# Mutating a nanobody against an ABM domain protein

Our target is an ABM domain-containing protein from Nitrososphaerota, or possibly one domain of it. The site combines a hydrophobic, largely helical patch with a polar helix that runs into an acidic loop.

The target's sequence: MNPDQLQWIVEFSIKRGKQAEFERLAKEISDIVRRSEPGARKYEWFLNKKENRCVVIESYDSSITGISHVNGEAIKRVFPEILKIAKITRFEVCGNPSQELVNQLADVDAIVYQFIGGFSR

Our starting binder, a nanobody: QVQLVESGGGLVQAGGSLRLSCAASGSNFGLNPNGWYRQAPGKQRELVAVIILGRFPQYADSVEGRSTISSDNAKNTVYLQLSSLKPEDTAVYYCNAKQASEDKTGPPLKYWGQGTQVTVSS

This is the structural model for those sequences.
């Protein structure tokens, strides 16, 4: 187990009629992350079409790679377009993030959950 | 202790403009306000505009296209420019700041200003 590893859960509500555009943007940002952020070990977007809600499950090797994601090209290029058609409704960080990362995520109401047990293969 | 002080409210004619300011002061000089909310009489406080991750504006649908949020981090100040004002924009406007707690596992500390009244007349 890597004690520096982080997992994030982010939820969006999507504006009515914008689901197809949201899916395109989710694929675009995921593609940039996959190519440019090797420390992003998981970056998966899951859509509930009836509720117009999306859950994103992310994993980063460390707080350093998490901070790089927040300040990186994928976020810079695509996130403003996502914010035009969706709102963050949940942001949860699982693990032991650095104070710097928590500071950068405070304005999205990120809540930290510490590990208490379990495993990942 | 942290204090948030809003200014720039007042009475304005419909179609007019206002610029609201909110400055943070006190013993925590690194705190930057990042959001504006409003509360009309008999209604719940609602989001107007917020800066996400320190740099991405997001706006409520009701003010989209008529408002601009911006910040001056050197002055620990956030601004809200409102234009094309409508009587429905009449409300007390509050600024908000969020700061991570030092223990990291608690929720962000939330600070609110006292509010500034915006009144839009016909």
């Amino acid at each position: 187990m890597n004690p520096d590893q982080l997992q994030w859960i982010v939820e969006f509500s999507i504006k009515r009629g914008k689901q197809a555009e949201f899916e395109r943007l989710a694929k675009e940002i995921s593609d940039i992350v996959r190519r440019s952020e090797p420390g992003a070990r998981k970056y998966e977007w899951f859509l509930n079409k009836k509720e117009n809600r999306c859950v994103v499950i992310e994993s980063y090797d460390s707080s350093i790679t998490g901070i790089s994601h927040v300040n990186g090209e994928a976020i810079k290029r695509v996130f403003p377009e996502i914010l035009k058609i969706a709102k963050i409704t949940r942001f949860e960080v699982c693990g032991n993030p650095s104070q710097e990362l928590v500071n950068q995520l405070a304005d999205v109401d990120a809540i930290v959950y510490q590990f208490i047990g379990g495993f990942s293969r | 202790q942290v204090q948030l002080v809003e200014s720039g409210g007042g009475l304005v004619q419909a179609g007019g403009s206002l610029r609201l300011s909110c400055a943070a002061s006190g013993s925590n000089f690194g705190l930057n306000p990042n959001g504006w909310y409003r509360q009309a009489p008999g209604k719940q406080r609602e989001l107007v505009a917020v800066i996400i991750l320190g740099r991405f504006p997001q706006y409520a649908d009701s003010v989209e296209g008529r408002s601009t949020i911006s910040s001056d981090n050197a002055k620990n100040t956030v601004y809200l420019q409102l234009s094309s004002l409508k009587p429905e924009d009449t409300a007390v406007y509050y600024c908000n700041a969020k700061q991570a707690s030092e223990d990291k596992t608690g929720p962000p500390l939330k600070y609110w200003g006292q509010g500034t009244q915006v009144t839009v007349s016909s």

Every structure and change in binding here is a computational prediction, not an observation. Numbering is sequential along each chain and follows no antibody scheme.

At the start, the binder's CDR2 loop covers target Val70, Phe79, Leu83 and Val108, while CDR3 meets the polar helix and target Asp109. We compare each design with the best so far, which we call the reference.

## Proline in place of Ile51, serine in place of Ile52

We begin in CDR2, with proline in place of Ile51 and serine in place of Ile52, and the design ranks lower. Ile52 rests against target Leu83 and Val108; serine meets target Phe79 instead, and binder Phe56 also leaves Leu83. Position 51 only grazes target Asp107 either way. Lost hydrophobic packing could be responsible, but so could proline's constraint on the backbone. We keep the starting sequence.

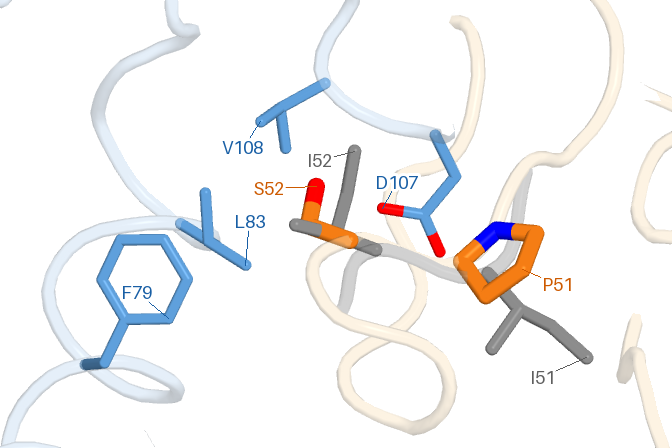
Proline in place of Ile51 and serine in place of Ile52, with old side chains gray, new ones orange, and target Phe79, Leu83, Asp107 and Val108 blue. Dashes in these pictures mark polar contacts in a single prediction; the text goes by what most predictions agree on, which may be fewer bonds.

## Leucine in place of Pro33

In CDR1, leucine in place of Pro33 is predicted to strengthen binding. Neither residue holds a contact with the target, so the effect looks indirect, perhaps through a freer backbone. Binder Phe29 now reaches target Gln99, and binder Asn32 meets target Asp107 and hydrogen-bonds to the Asn103 backbone. Meanwhile, binder Ile52 leaves target Val108, and binder Gly54 loses its hydrogen bond to Asp107. This becomes the reference.

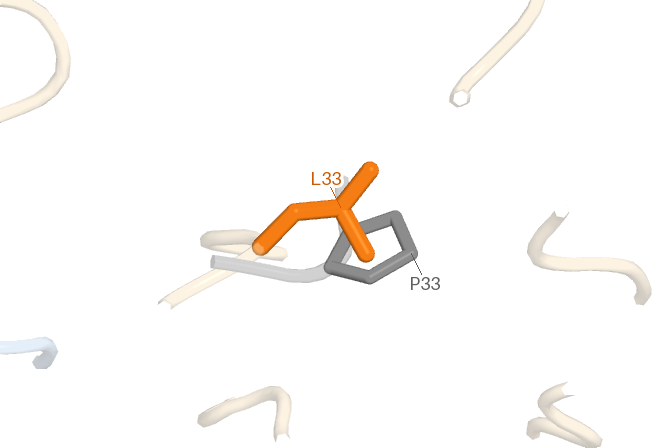
Leucine in place of the binder's Pro33.

## Serine in place of Gly54

With serine in place of Gly54, in CDR2, the design ranks about the same. A glancing contact with target Asp107 becomes a backbone hydrogen bond, while binder Arg55 loses its bond to target Asn71. These may cancel out. Glycine stays.

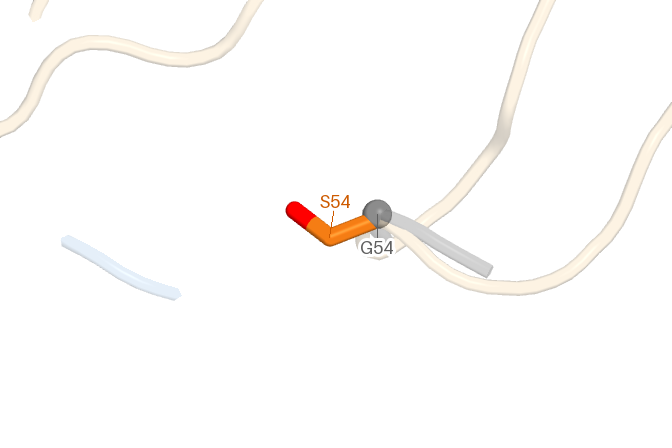
Serine in place of the binder's Gly54.

## Lysine in place of Asn32, leucine in place of Ile52

Now take lysine in place of Asn32 and leucine in place of Ile52: this design scores above the reference. In CDR1, lysine gives up the hydrogen bond to target Asn103 but lies against Gln104 and forms a salt bridge with Asp107. Leucine spans target Leu83 and Val108, and binder Gly54 regains its bond to Asp107. Charge pairing and fuller hydrophobic packing are both plausible causes, and we carry both mutations forward.

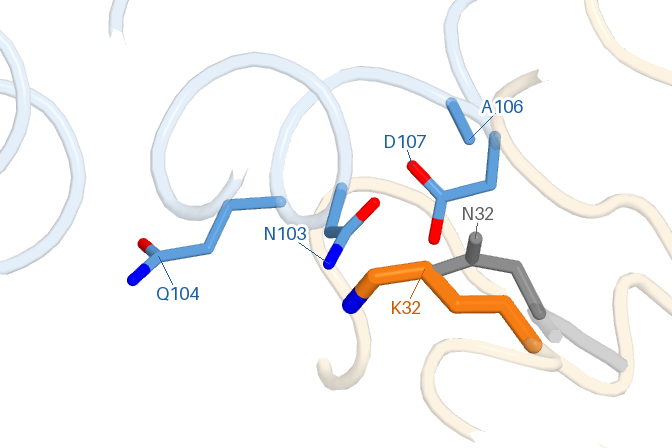
Lysine in place of Asn32, beside target Asn103, Gln104, Ala106 and Asp107.

## Serine in place of Gly54, alongside Lys32 and Leu52

On this new reference, serine in place of Gly54 leaves predicted binding essentially unchanged. Both residues bond to target Asp107 through their backbone, so the side chain seems to add little. The reference stands.

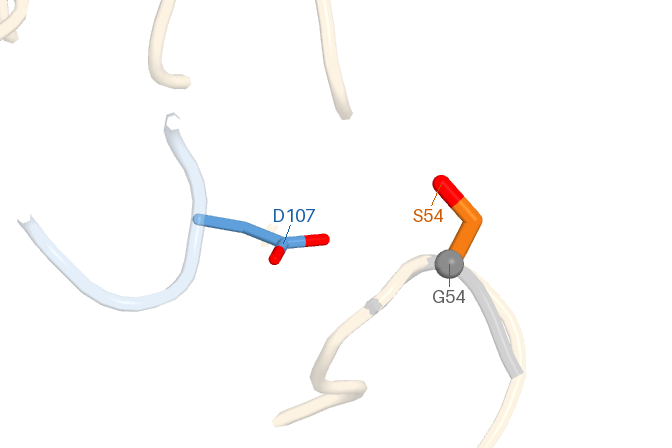
Serine in place of Gly54, with target Asp107.

## Proline in place of Gln58

Proline in place of Gln58, in CDR2, is predicted to bind far worse. Glutamine leans on target Leu83 and hydrogen-bonds to the backbones of Leu83 and Ala86, whereas proline makes no lasting contact. Binder Lys32 also loses its salt bridge. Proline probably lacks the reach for this edge of the site and may distort the binder's backbone, so we keep glutamine.

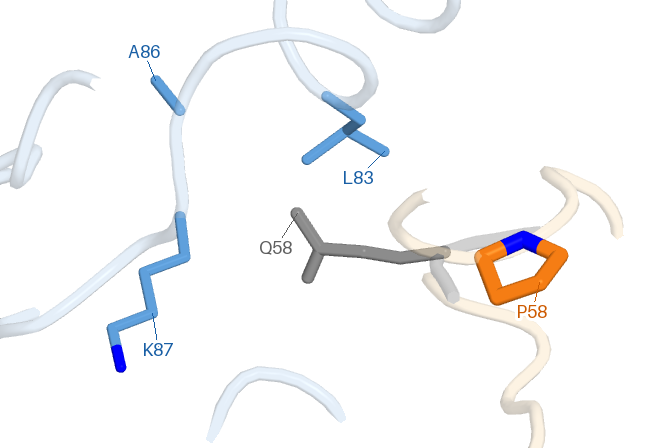
Proline in place of Gln58, near target Leu83, Ala86 and Lys87.

## Valine in place of Phe56, serine in place of Lys98

Together, valine in place of Phe56 and serine in place of Lys98 score below the reference. The aromatic ring covers target Ile75, Lys76, Phe79 and Pro80; the smaller valine loses Ile75 and Lys76 while picking up Leu83. In CDR3, serine retains target Ala106 but loses Asp107 and the salt bridge to Asp109, although binder Lys110 now pairs with that aspartate. Either mutation could be costly, and we keep neither.

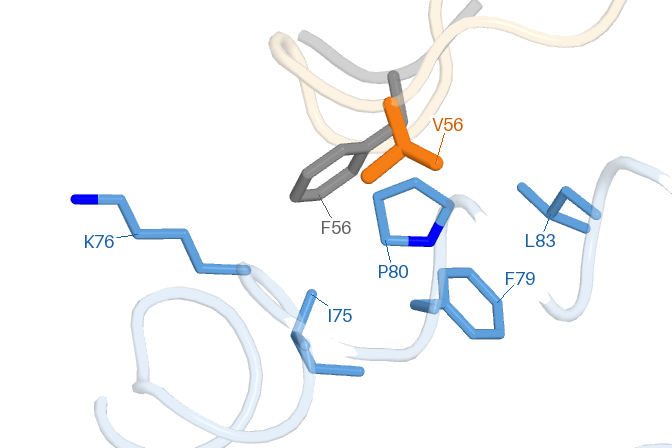
Valine in place of Phe56, with target Ile75, Lys76, Phe79, Pro80 and Leu83.

## Aspartate in place of Gln58, leucine in place of Ala100

Aspartate in place of Gln58, with leucine in place of Ala100, is predicted to weaken binding. The shorter, charged aspartate hardly reaches target Leu83 and loses glutamine's hydrogen bonds. In CDR3, leucine keeps target Asn103 but trades Val102 for Ala106, and binder Lys98 and Pro108 stop packing against target Asp109. The cause may be too little reach at 58, too much bulk at 100, or both. We drop the pair.

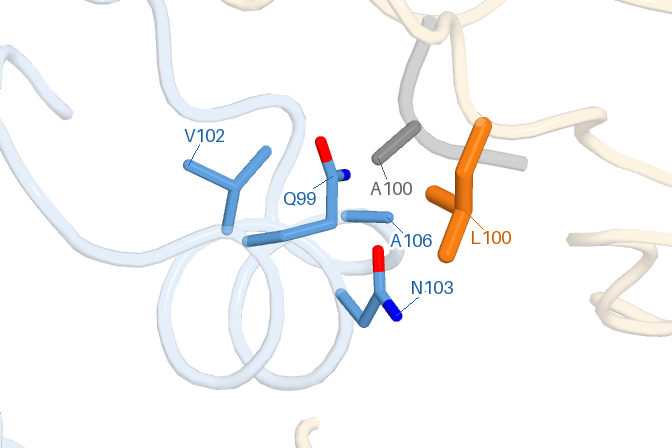
Leucine in place of Ala100, among target Gln99, Val102, Asn103 and Ala106.

## Isoleucine at 28, asparagine at 30, serines at 54 and 110

Here we have isoleucine in place of Asn28, asparagine in place of Gly30, serine in place of Gly54 and serine in place of Lys110. The design ranks higher. In CDR1, Asn30 settles against target Asn103, which glycine only brushes. Position 54 keeps its backbone bond, and neither Ile28 nor Ser110 steadily engages the target.

The added packing may help, but we cannot single out any mutation. Notice that binder Lys32 loses its salt bridge to target Asp107, so that pairing appears dispensable. All four mutations enter the reference.

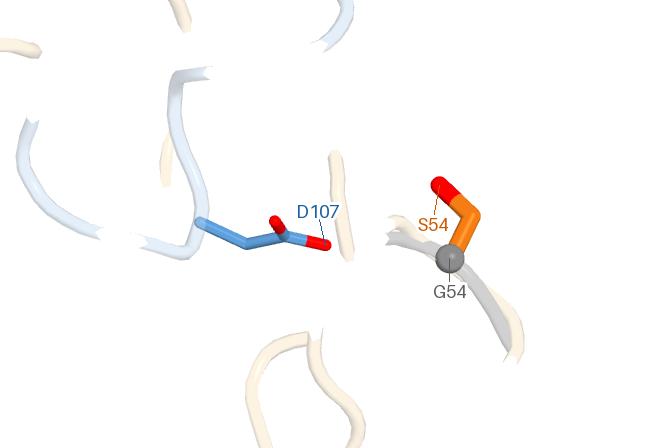
Serine in place of Gly54, next to target Asp107.

## Proline in place of Ser101, isoleucine in place of Leu109

In CDR3, proline in place of Ser101 and isoleucine in place of Leu109 score level with the reference. Proline preserves serine's backbone hydrogen bond to target Gln99, and binder position 109 has no stable contact either way, which may explain the tie. Neither is adopted.

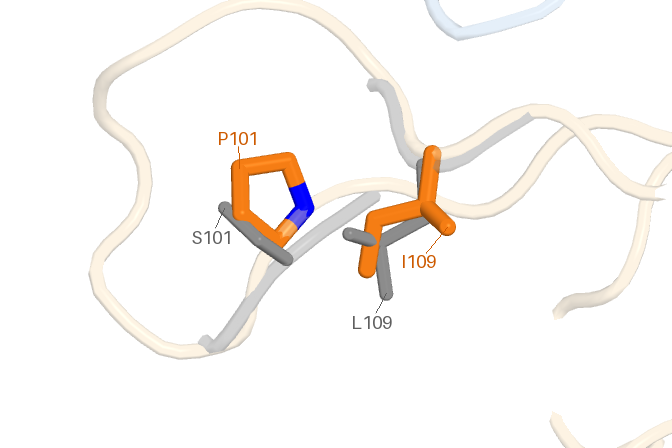
Proline in place of Ser101 and isoleucine in place of Leu109 on the binder.

## Glutamine at 30, valine at 53, tyrosine at 98, lysine at 101

Consider glutamine in place of Asn30, valine in place of Leu53, tyrosine in place of Lys98 and lysine in place of Ser101. This design ranks far worse. The shorter valine retains target Val70 but loses Phe79, Val108 and the backbone bond to Asp107. Uncharged tyrosine loses lysine's contacts, including the salt bridge to target Asp109. Gln30 and Lys101 merely skim target Asn103 and Gln99, respectively.

With all three loops losing contacts, we cannot blame one mutation. The reference stays.

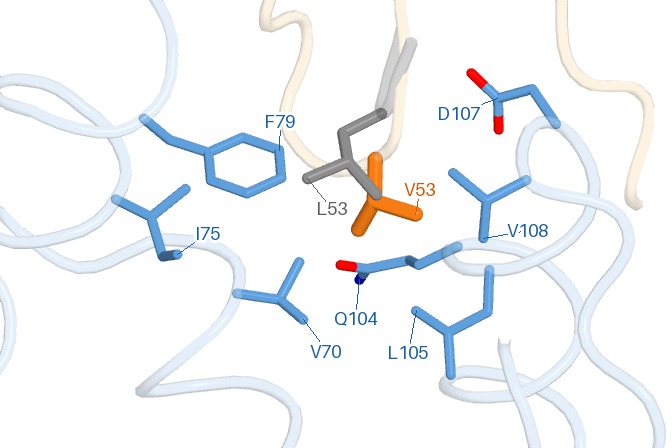
Valine in place of Leu53, with target residues including Val70, Phe79, Asp107 and Val108.

## Tyrosine in place of Phe56

Tyrosine in place of Phe56 is predicted to bind about equally well. Both rings cover target Ile75, Lys76, Phe79 and Pro80, suggesting that the ring does the work and the hydroxyl is simply tolerated. We retain phenylalanine.

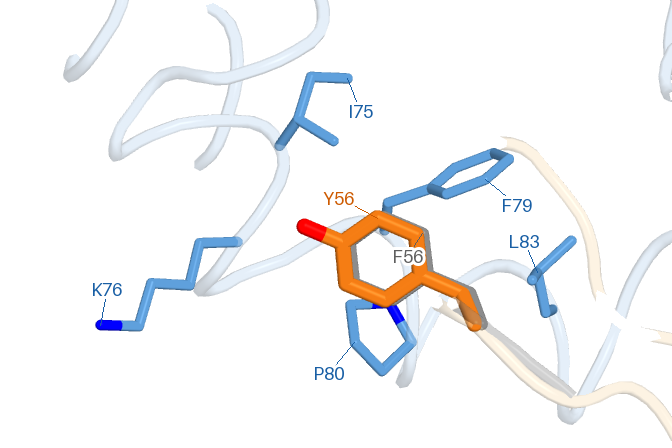
Tyrosine in place of Phe56, beside target Ile75, Lys76, Phe79, Pro80 and Leu83.

## Proline in place of Ser101

On its own, proline in place of Ser101 ranks alongside the reference. The backbone bond to target Gln99 again survives, so it apparently needs no serine hydroxyl. Binder Arg55 gains a hydrogen bond to target Asn71, while binder Thr105 leaves target Gln114. Serine remains.

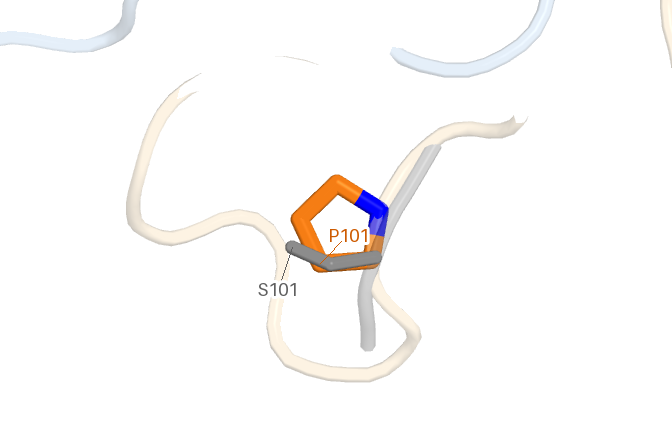
Proline in place of the binder's Ser101.

## Histidine in place of Asn30, phenylalanine in place of Gln58

With histidine in place of Asn30 and phenylalanine in place of Gln58, the ranking hardly moves. Histidine maintains the contact with target Asn103. Phenylalanine cannot make glutamine's hydrogen bonds, yet it still lies against target Leu83 and Lys87. So those bonds may be replaceable when a side chain covers this edge well, unless histidine is masking a loss. The reference is unchanged.

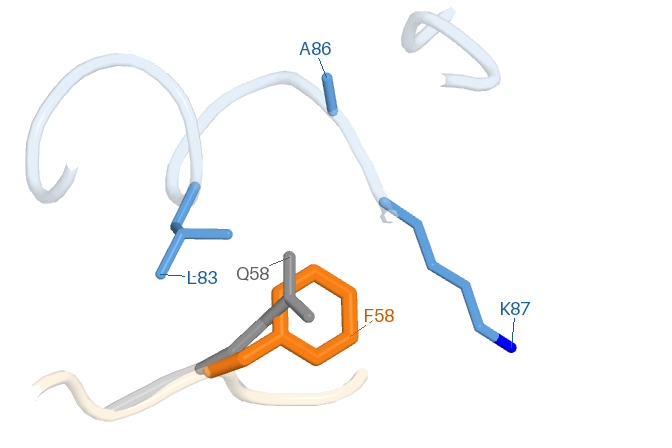
Phenylalanine in place of Gln58, with target Leu83, Ala86 and Lys87.

## Arginine at 32, lysine at 52, isoleucine at 58, aspartate at 102

Arginine in place of Lys32, lysine in place of Leu52, isoleucine in place of Gln58 and aspartate in place of Glu102 together rank lower. Arginine adds contacts with target Asn103 and Gln104. Lys52 bonds to the backbone of target Asp107 but loses Val108, bringing a charge to a hydrophobic patch. Isoleucine keeps target Leu83 without the hydrogen bonds or the Lys87 contact, and binder position 102 stays peripheral.

The losses at 52 and 58 plausibly outweigh the new contacts, though neither is isolated. We keep none of these mutations.

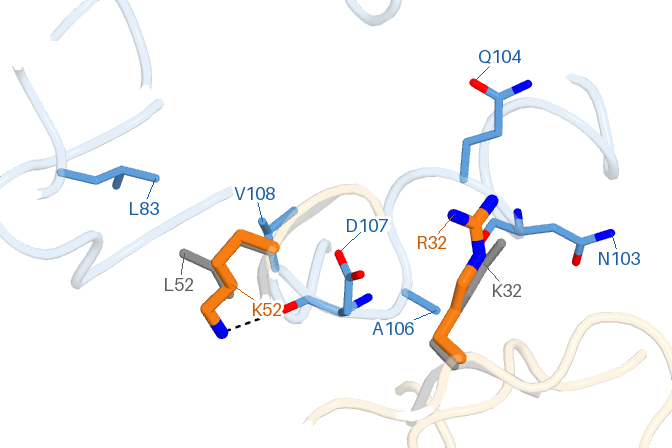
Arginine in place of Lys32 and lysine in place of Leu52, with target Leu83, Asn103, Gln104, Ala106, Asp107 and Val108.

## The mutations we keep, and what the target wants

The best design carries Ile28, Asn30, Lys32, Leu33, Leu52, Ser54 and Ser110. It ranks far higher than the start, and its interface is predicted with confidence.

Its sequence: QVQLVESGGGLVQAGGSLRLSCAASGSIFNLKLNGWYRQAPGKQRELVAVILLSRFPQYADSVEGRSTISSDNAKNTVYLQLSSLKPEDTAVYYCNAKQASEDKTGPPLSYWGQGTQVTVSS

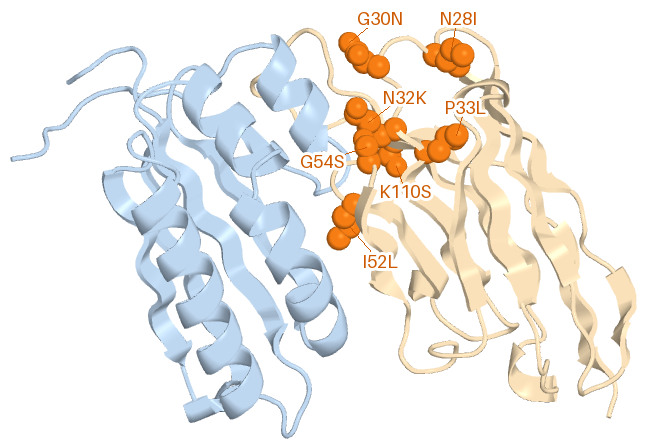
The whole final complex, with the target pale blue, the binder pale orange, and side chains that differ from the start as orange spheres.

So what do the predictions favor? In CDR2, they favor hydrophobic coverage of target Val70, Phe79, Leu83 and Val108, with leucines at binder positions 52 and 53 and an aromatic ring at 56. Binder position 58 seems to need enough reach to cover target Leu83 and its neighbors, as glutamine and phenylalanine do.

Along the polar helix and acidic loop, the favored design places binder Lys32 against target Asp107, binder Lys98 against target Asp109, and binder Asn30 and Ala100 against target Asn103. Leucine is preferred to proline at binder position 33, apparently indirectly. Binder positions 54 and 101 bond through their backbones and tolerate some change. Binder Asp61, Lys104, Thr105 and Pro108 also sit in the interface, but their preferences are untested.

The clearest thing to avoid is proline at binder position 58. More tentatively, because the mutations come in groups, the predictions disfavor polar or charged residues at 52, smaller side chains at 53 and 56, aspartate or isoleucine at 58, and giving up the lysine at 98.